The target was a Uma2 family endonuclease from Spirosoma, possibly just one domain of the protein, and the binder was a 65-residue minibinder.

Target sequence: MGSSSLQAMLVSLIHGFLFTHIDRKQYLLATNKSGIHLDKGNNLSNDIAIFDKSSGLTLTDKYFNIPPKIAIEVDVRIEPEEFSGKESGYVYEKTERLLEFGVDTVIWITTQPKKIFVATRTSPWLTQNWDATVPVLDDVHLNLAALLTEEGIEF

Starting binder sequence: SEAQKEQLELLKIIFGSEDEEIVDATVSSANTYYSGPPVVADDGSKTVYFTDENGKENSATLKKK

Backbone model:
């Protein structure tokens, strides 16, 4: 299913925050369900992705063929829906595939409940509330609750 | 508690399938660290082990409905 108004707003705000704070000479920020080609018949997409330009990134009409450095997923559905509904182990499987492909950090932001899930290859995976300060890239940290408060958005 | 309920819902989102339910769990904190992949028993149930920010170990078990 497509995005809720909340999901769309969150993606926009997080993207805008990252766009203004990351070093865009070194990194490329991608959104709009950017596609990643893992291997034959195996593609993934992310709500927001940050690529390191030095990793051999080539922009084409095709899916990305290198891993993003950071992958961010927003508003994972947790309720039964009339569409392809619940993802059966989907978050775990996608996270593992992204990390195996070479992603450094995978960040999941859920809205129901309001939580953040952070996974890396080298540390235990961590769940946090929206008011946590989450390292994203270099010295850039995301505090979603603070960002929403700054924008005057109640959550 | 509401925090416990939210944490269990998140565990189901991350590790669960649509035909599974959480049957046993204790959650004492909003922040948790997962100790490793779920441990699968002979009956197919999965147990996720995690620690809270105070270092207390907890677990949650998912079983088919």
């Amino acid at each position: 299913m497509g995005s809720s108004s909340l999901q769309a707003m969150l993606v926009s705000l997080i993207h805008g925050f990252l766009f203004t704070h990351i070093d865009r000479k070194q990194y490329l920020l991608a959104t709009n369900k950017s596609g990643i080609h893992l291997d034959k018949g195996n593609n993934l997409s992310n709500d927001i992705a940050i690529f390191d330009k030095s990793s051999g990134l080539t922009l084409t009409d095709k899916y990305f063929n290198i891993p993003p450095k950071i992958a961010i997923e927003v508003d994972v559905r947790i309720e039964p829906e009339e569409f392809s509904g619940k993802e059966s182990g989907y978050v775990y499987e996608k996270t593992e595939r992204l990390l195996e492909f070479g992603v450094d950090t995978v960040i999941w932001i859920t809205t129901q409940p309001k939580k953040i899930f952070v996974a890396t290859r080298t540390s235990p995976w961590l769940t946090q509330n929206w008011d946590a300060t989450v390292p994203v890239l270099d010295d850039v940290h995301l505090n979603l609750a603070a960002l929403l408060t700054e924008e005057g958005i109640e959550f | 508690s509401e925090a416990q309920k939210e944490q269990l819902e998140l565990l189901k989102i991350i590790f669960g399938s649509e035909d599974e339910e959480i049957v046993d769990a204790t959650v004492s904190s909003a922040n948790t660290y997962y100790s490793g992949p779920p441990v699968v028993a002979d009956d197919g149930s999965k147990t996720v082990y995690f620690t809270d920010e105070n270092g207390k170990e907890n677990s949650a078990t998912l079983k088919k409905k």

The site spanned the target's helical V91 and Y92, a loop bearing P113, and strands bearing K115, F117, L126 and T127. The binder's first helix lay across it, with L10 against the target's K115 and T127, I14 against V91 and F117, and F15 against Y92. Binder T32 and Y34 made backbone hydrogen bonds to target T127 and W125, respectively.

All structures and outcomes here were predicted by a model, and none was measured. Each candidate was built on and compared with the best design so far, called the reference, which was initially the starting binder.

The first candidate combined Q7T, I14E and E18Q, and was predicted to weaken binding. The model could not place it with confidence. In the reference, Q7 had hydrogen-bonded to target T127, I14 had rested on target V91 and F117, and E18 had made no lasting contact. A carboxylate against those nonpolar residues was a plausible cause, though the three changes could not be separated.

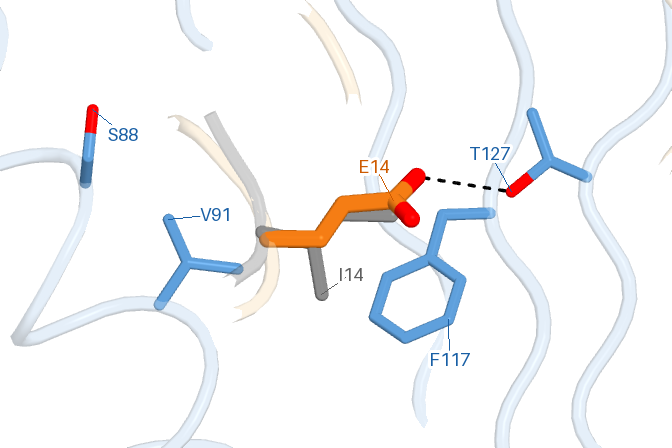
Binder change I14E near target S88, V91, F117 and T127, with the old side chain in gray, the new one in orange and target residues in blue. Dashes in these pictures mark polar contacts in a single prediction; a bond that most other predictions lack is treated as absent in the text.

A30H, in a binder loop, was predicted to be harmless but brought no gain. The backbone of A30 had hydrogen-bonded to target K115, whereas histidine found no stable partner, and neighboring N31 settled against target Q128. Either the two shifts offset each other or neither mattered much. The change was not kept.

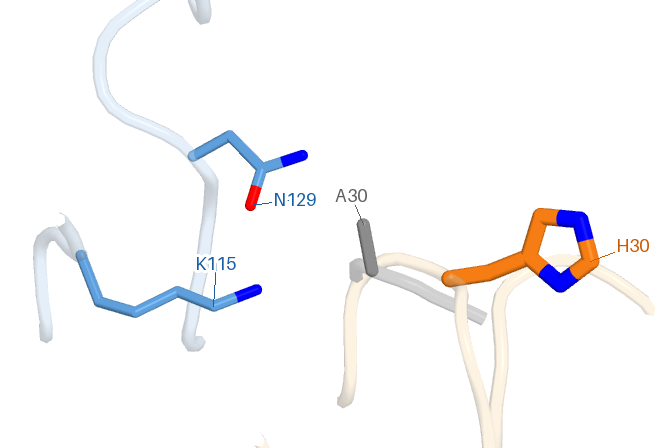
Binder change A30H with target K115 and N129.

With Q4E, the predicted effect was positive. Neither glutamine nor glutamate at this position in the first helix touched the target consistently. Elsewhere, binder N31 met target Q128 and binder Y33 met target P124, while A30 lost its bond to target K115 and binder E18 came near the like-charged target E79. These mixed shifts did not clearly explain the gain, although glutamate near a helix's N-terminus can stabilize it. Q4E entered the reference.

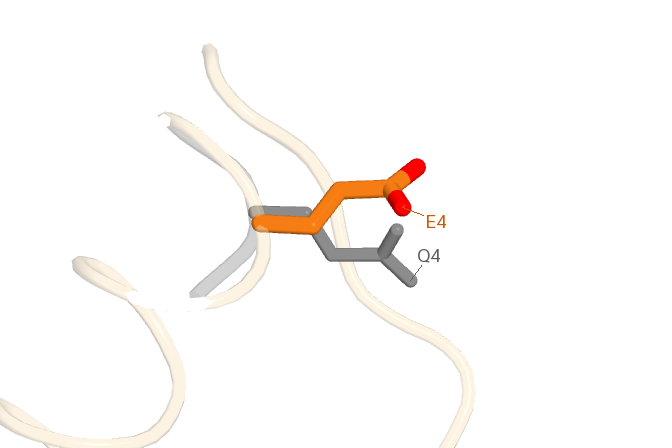
Binder change Q4E, with no target residue close enough to be drawn.

E9V came out level with the reference in the prediction and was not adopted. Valine leaned on target P113 as glutamate had, and binder E18 no longer sat near target E79. A proline ring offers mainly nonpolar surface, so this contact probably had no need of a charge.

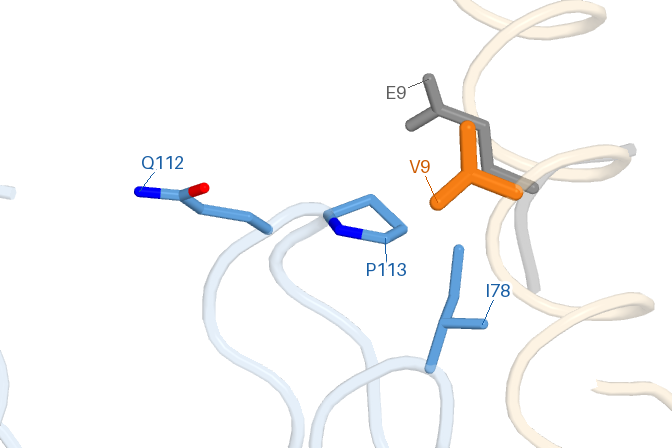
Binder change E9V with target I78, Q112 and P113.

One helical turn earlier, E6Q was predicted to leave binding about the same. Glutamine preserved the contact with target P113, and the like-charge approach of binder E18 to target E79 again disappeared. Exchanging an acid for an amide of similar shape seemed to matter little here, and the reference kept E6.

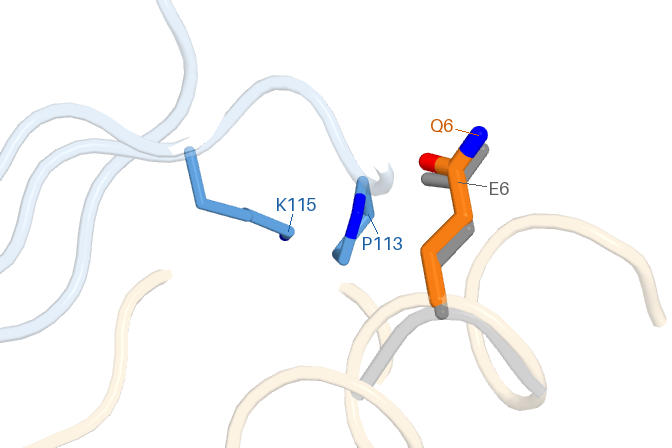
Binder change E6Q with target P113 and K115.

At the same position, E6W was predicted to be harmful. Tryptophan still lay against target P113, but binder E9 lost its own contact with that proline. The large indole may have crowded this end of the helix and disturbed its seating.

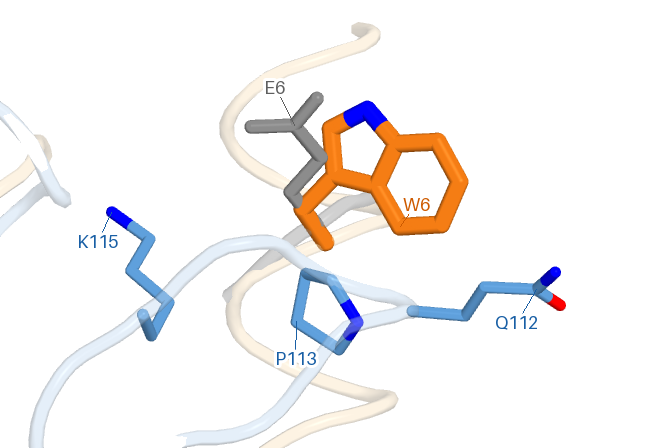
Binder change E6W with target Q112, P113 and K115.

I14P, Y33N and K46E together came out far behind in the prediction, with no reliable pose. Besides its nonpolar contacts, I14 had shared a backbone hydrogen bond with target Y92. Y33, in the second strand, had covered target P124 and L126, and K46, in the fourth, had bonded to the backbone of target E87. Proline tends to disrupt helices, asparagine offers little nonpolar surface, and glutamate cannot donate a hydrogen bond as lysine does, so any of them could have contributed.

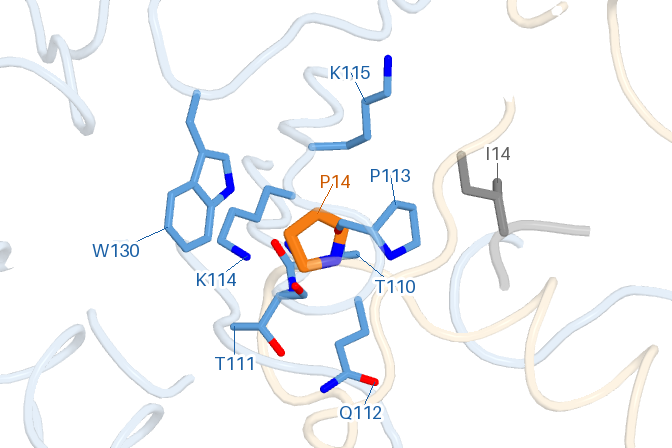
Binder change I14P, with the variant laid onto the earlier design's pose, near target T110, Q112, P113 and K115.

For E9A, G16V and E20A, the predicted effect was negative. Alanine at 9 stayed on target P113. Loop residue G16 had grazed target G89 and Y90, but valine grazed only G89, and the first-strand residue 20 lost its faint contact with target E87. Binder Y34 left target F117, while Q7 formed a hydrogen bond to target T127. Valine may have strained a turn that suited glycine, but that change was not tested alone.

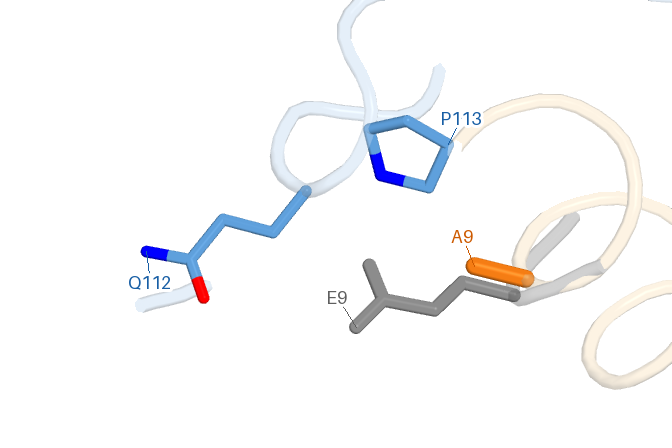
Binder change E9A with target Q112 and P113.

P38V made no appreciable difference to predicted binding. The loop proline had rested on target Y92, which valine only brushed. Binder Y34 moved onto Y92 and away from target F117 and T127, N31 left target Q128, and Q7 bonded to target K115 and T127. The gains and losses apparently balanced, and P38 stayed.

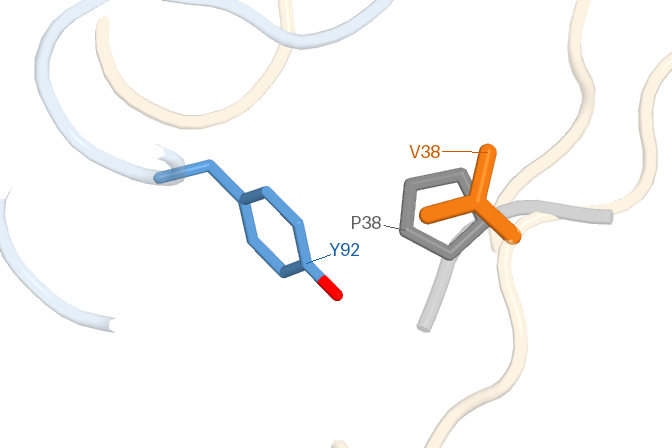
Binder change P38V with target Y92.

Q7K was predicted to weaken binding. In this reference the helix glutamine touched target K115 and T127 only lightly, and lysine held no contact at all. A positive charge near K115 could have been repelled, and lysine also lacks the amide's ability to accept hydrogen bonds.

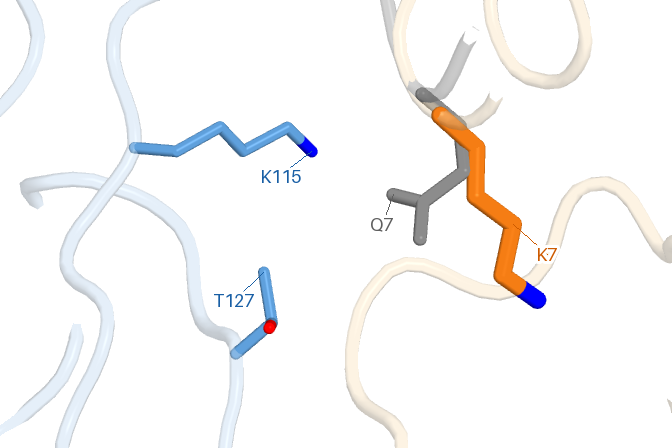
Binder change Q7K with target K115 and T127.

F15L, at the end of the first helix, came out behind in the prediction. Leucine retained both the backbone hydrogen bond to target G89 and the contact with target Y92. The visible losses lay in the binder's second strand, where Y33 left target P124 and Y34 left target F117. A different shape at 15 may have altered how helix and strand sat together.

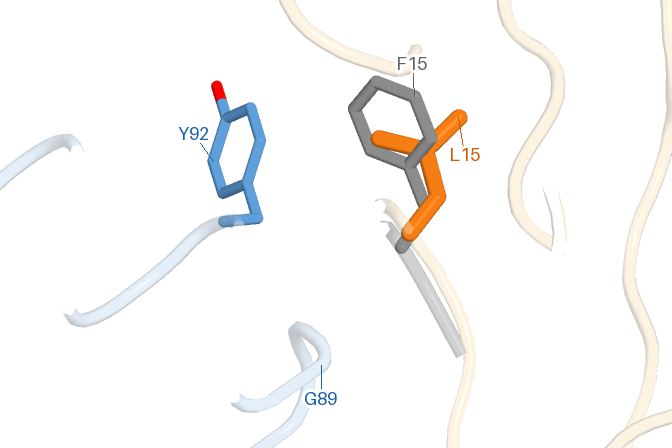
Binder change F15L with target G89 and Y92.

The combination of E6D, Q7L and S35D was predicted to be harmful. Aspartate at 6 remained on target P113, leucine at 7 lost the light contact with target K115 and T127, and second-strand position 35 had no stable partner before or after. Binder T32 lost its hydrogen bonding to T127 and N31 left target Q128. New bonds from binder A30 to K115 and Y34 to T127 apparently did not compensate, and no one change could be singled out.

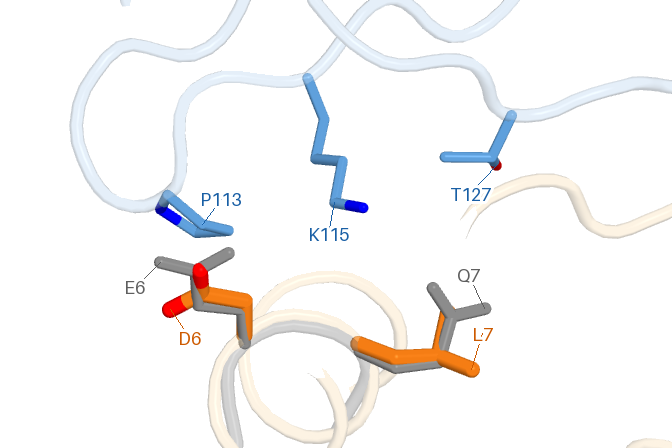
Binder changes E6D and Q7L with target P113, K115 and T127.

Q7D, G16Y and P37Y were predicted to weaken binding greatly, and the model found no dependable arrangement for the complex. The original residues had made only glancing contacts with the target: Q7 with K115 and T127, G16 with G89 and Y90, and P37 with Y92. Aspartate is poor in helices, and glycine and proline often set loop shape, so the damage may have been to the binder's own conformation.

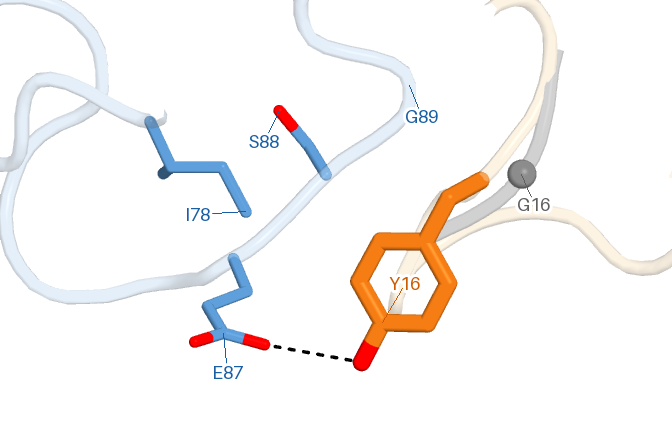
Binder change G16Y with target I78, E87, S88 and G89.

N31M was predicted to strengthen binding. Asparagine in this loop had lain against target Q128, and the longer, nonpolar methionine reached L126 as well, which plausibly helped. Hydrogen bonds also formed from binder Q7 to target T127, from binder G16 to target G89 through their backbones, and from binder E20 to target S88, while binder K46 released target E87. The reference now carried Q4E and N31M.

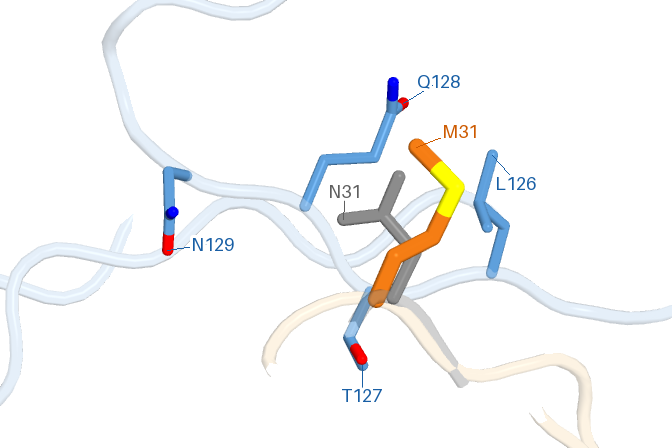
Binder change N31M with target L126, T127, Q128 and N129.

The predicted effect of I13L was negative. Isoleucine in the first helix had skimmed target V91, T110, Q112 and P113, whereas leucine pressed on R77 and T110. Firmer contact did not yield a better result, and the contacts left the reason unclear. Leucine's different branching may have fitted this spot less well.

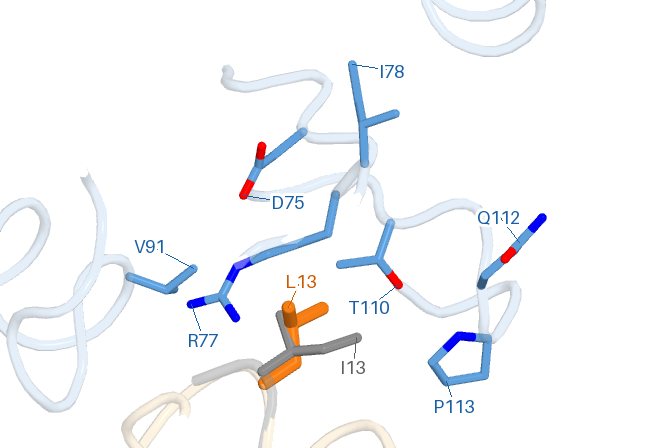
Binder change I13L with target R77, V91, T110, Q112 and P113.

E6A, M31D and S35L together came out far ahead in the prediction. Alanine kept the contact with target P113, and aspartate traded methionine's contacts with target L126 and Q128 for a hydrogen bond to N129. Where serine had held no contact, L35 nestled against target F117, W125 and T127 and formed a backbone hydrogen bond with W125.

The second strand appeared to have slid by one residue, since L35 took the backbone partner that Y34 had at the start. Binder T32 gave up its backbone pairing with T127 to bond with and rest on Q128. Binder Q7 gained a bond to target K115, while G16 and E20 lost theirs to target G89 and S88. Leucine covering an aromatic patch was an attractive explanation, but the credit belonged to the set, and all three changes entered the reference.

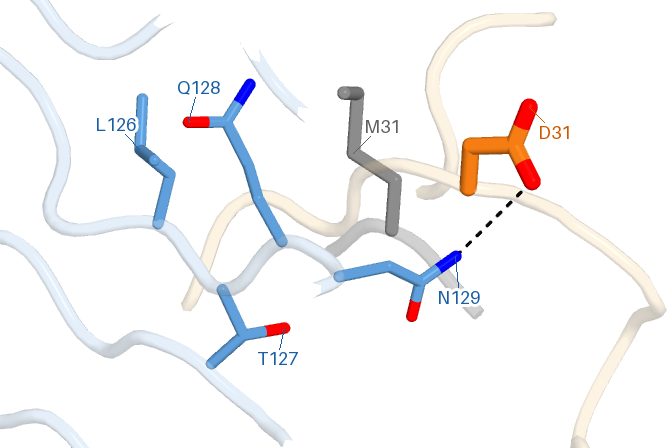
Binder change M31D with target L126, T127, Q128 and N129.

For Q7I, L35D and Y49E, the predicted effect was strongly negative. Isoleucine could not make glutamine's hydrogen bonds to target K115 and T127, and aspartate at 35 lost all of leucine's contacts. Position 49, in the fourth strand, had no stable target contact in either form. Binder D31 left target N129, A30 regained target K115, and T32 returned from target Q128 to T127, suggesting that the strand had slipped back. This fitted a need for nonpolar bulk at 35 in the shifted arrangement, without isolating it.

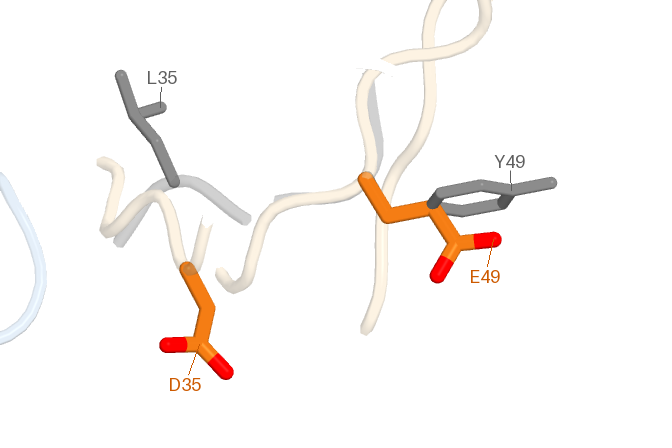
Binder changes L35D and Y49E, with the old binder laid onto the new pose and no target residue close enough to be drawn.

F15I was predicted to be harmless, with no advantage, and was not kept. Isoleucine stayed on target Y92 but lost the backbone bond to target G89, while binder I14 gained side-chain contact with Y92. An aromatic ring therefore seemed dispensable. Why isoleucine was tolerated when leucine had not been was unclear, and the two had been tried on different references.

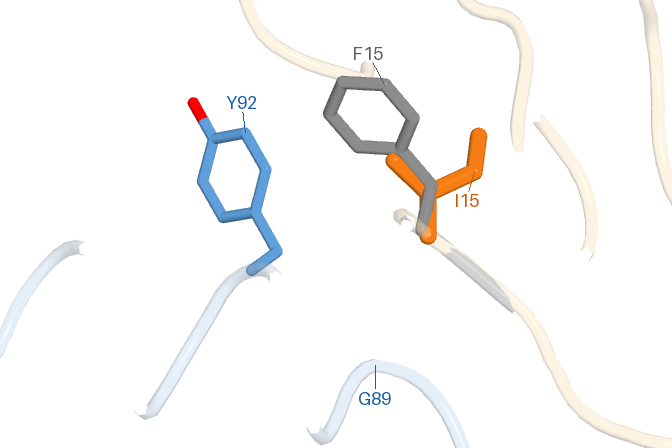
Binder change F15I with target G89 and Y92.

L10M neither strengthened nor weakened predicted binding appreciably. Leucine in the first helix had lain on target K115 and T127. Methionine kept K115 and exchanged T127 for T110 and F117, while binder L35 added target L126. Either nonpolar side chain seemed able to fill this space, and L10 remained.

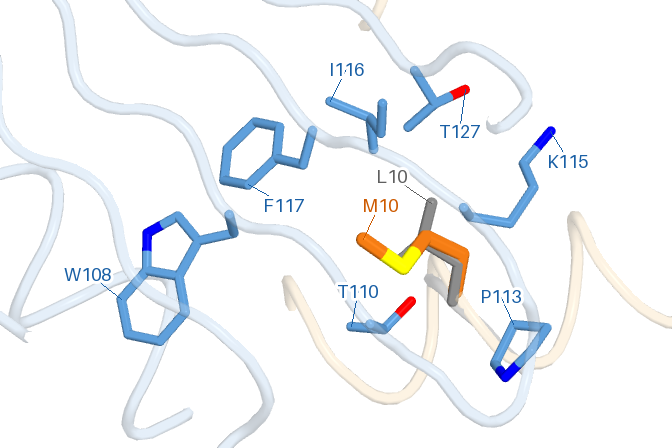
Binder change L10M with target T110, K115, F117 and T127.

The best design overall was the candidate that introduced E6A, M31D and S35L. Relative to the start it carried Q4E, E6A, N31D and S35L, and it came out far ahead in the prediction, with a confidently modelled interface.

Final binder sequence: SEAEKAQLELLKIIFGSEDEEIVDATVSSADTYYLGPPVVADDGSKTVYFTDENGKENSATLKKK

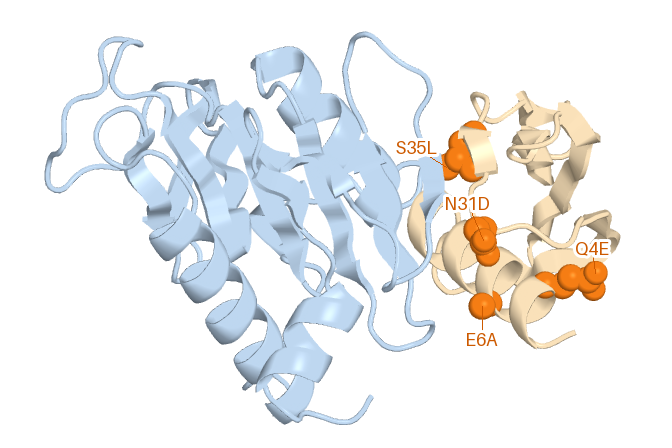
The whole final complex, with the target in pale blue, the binder in pale orange and side chains that differ from the start as orange spheres.

For this target, the predictions favored nonpolar coverage of V91, Y92 and F117 alongside backbone pairing with W125 and T127. On the binder's helix, that meant leucine or methionine at 10, isoleucine at 14, and phenylalanine or isoleucine at 15. On its second strand, Y33 paired with target T127, Y34 covered target P124 and L126, and L35 lay on target F117 and W125.

Around that core, the predictions favored glutamine at 7, able to hydrogen-bond with target K115 and T127, and every candidate that replaced it fell behind. Binder D31 and T32 supplied polar contacts to target N129 and Q128, although methionine at 31 had also helped in the earlier arrangement. Binder P38 rested on target Y92, and K46 bonded to the backbone of target E87. Positions 6 and 9 accepted several small or medium side chains against target P113, and glutamate was preferred at 4 despite making no lasting contact.

The single changes that the predictions disfavored were tryptophan at 6, lysine at 7, and leucine at 13 or 15. Glutamate or proline at 14, larger residues in place of G16, and aspartate at 35 also looked best avoided, though each appeared only in combinations that were predicted to weaken binding.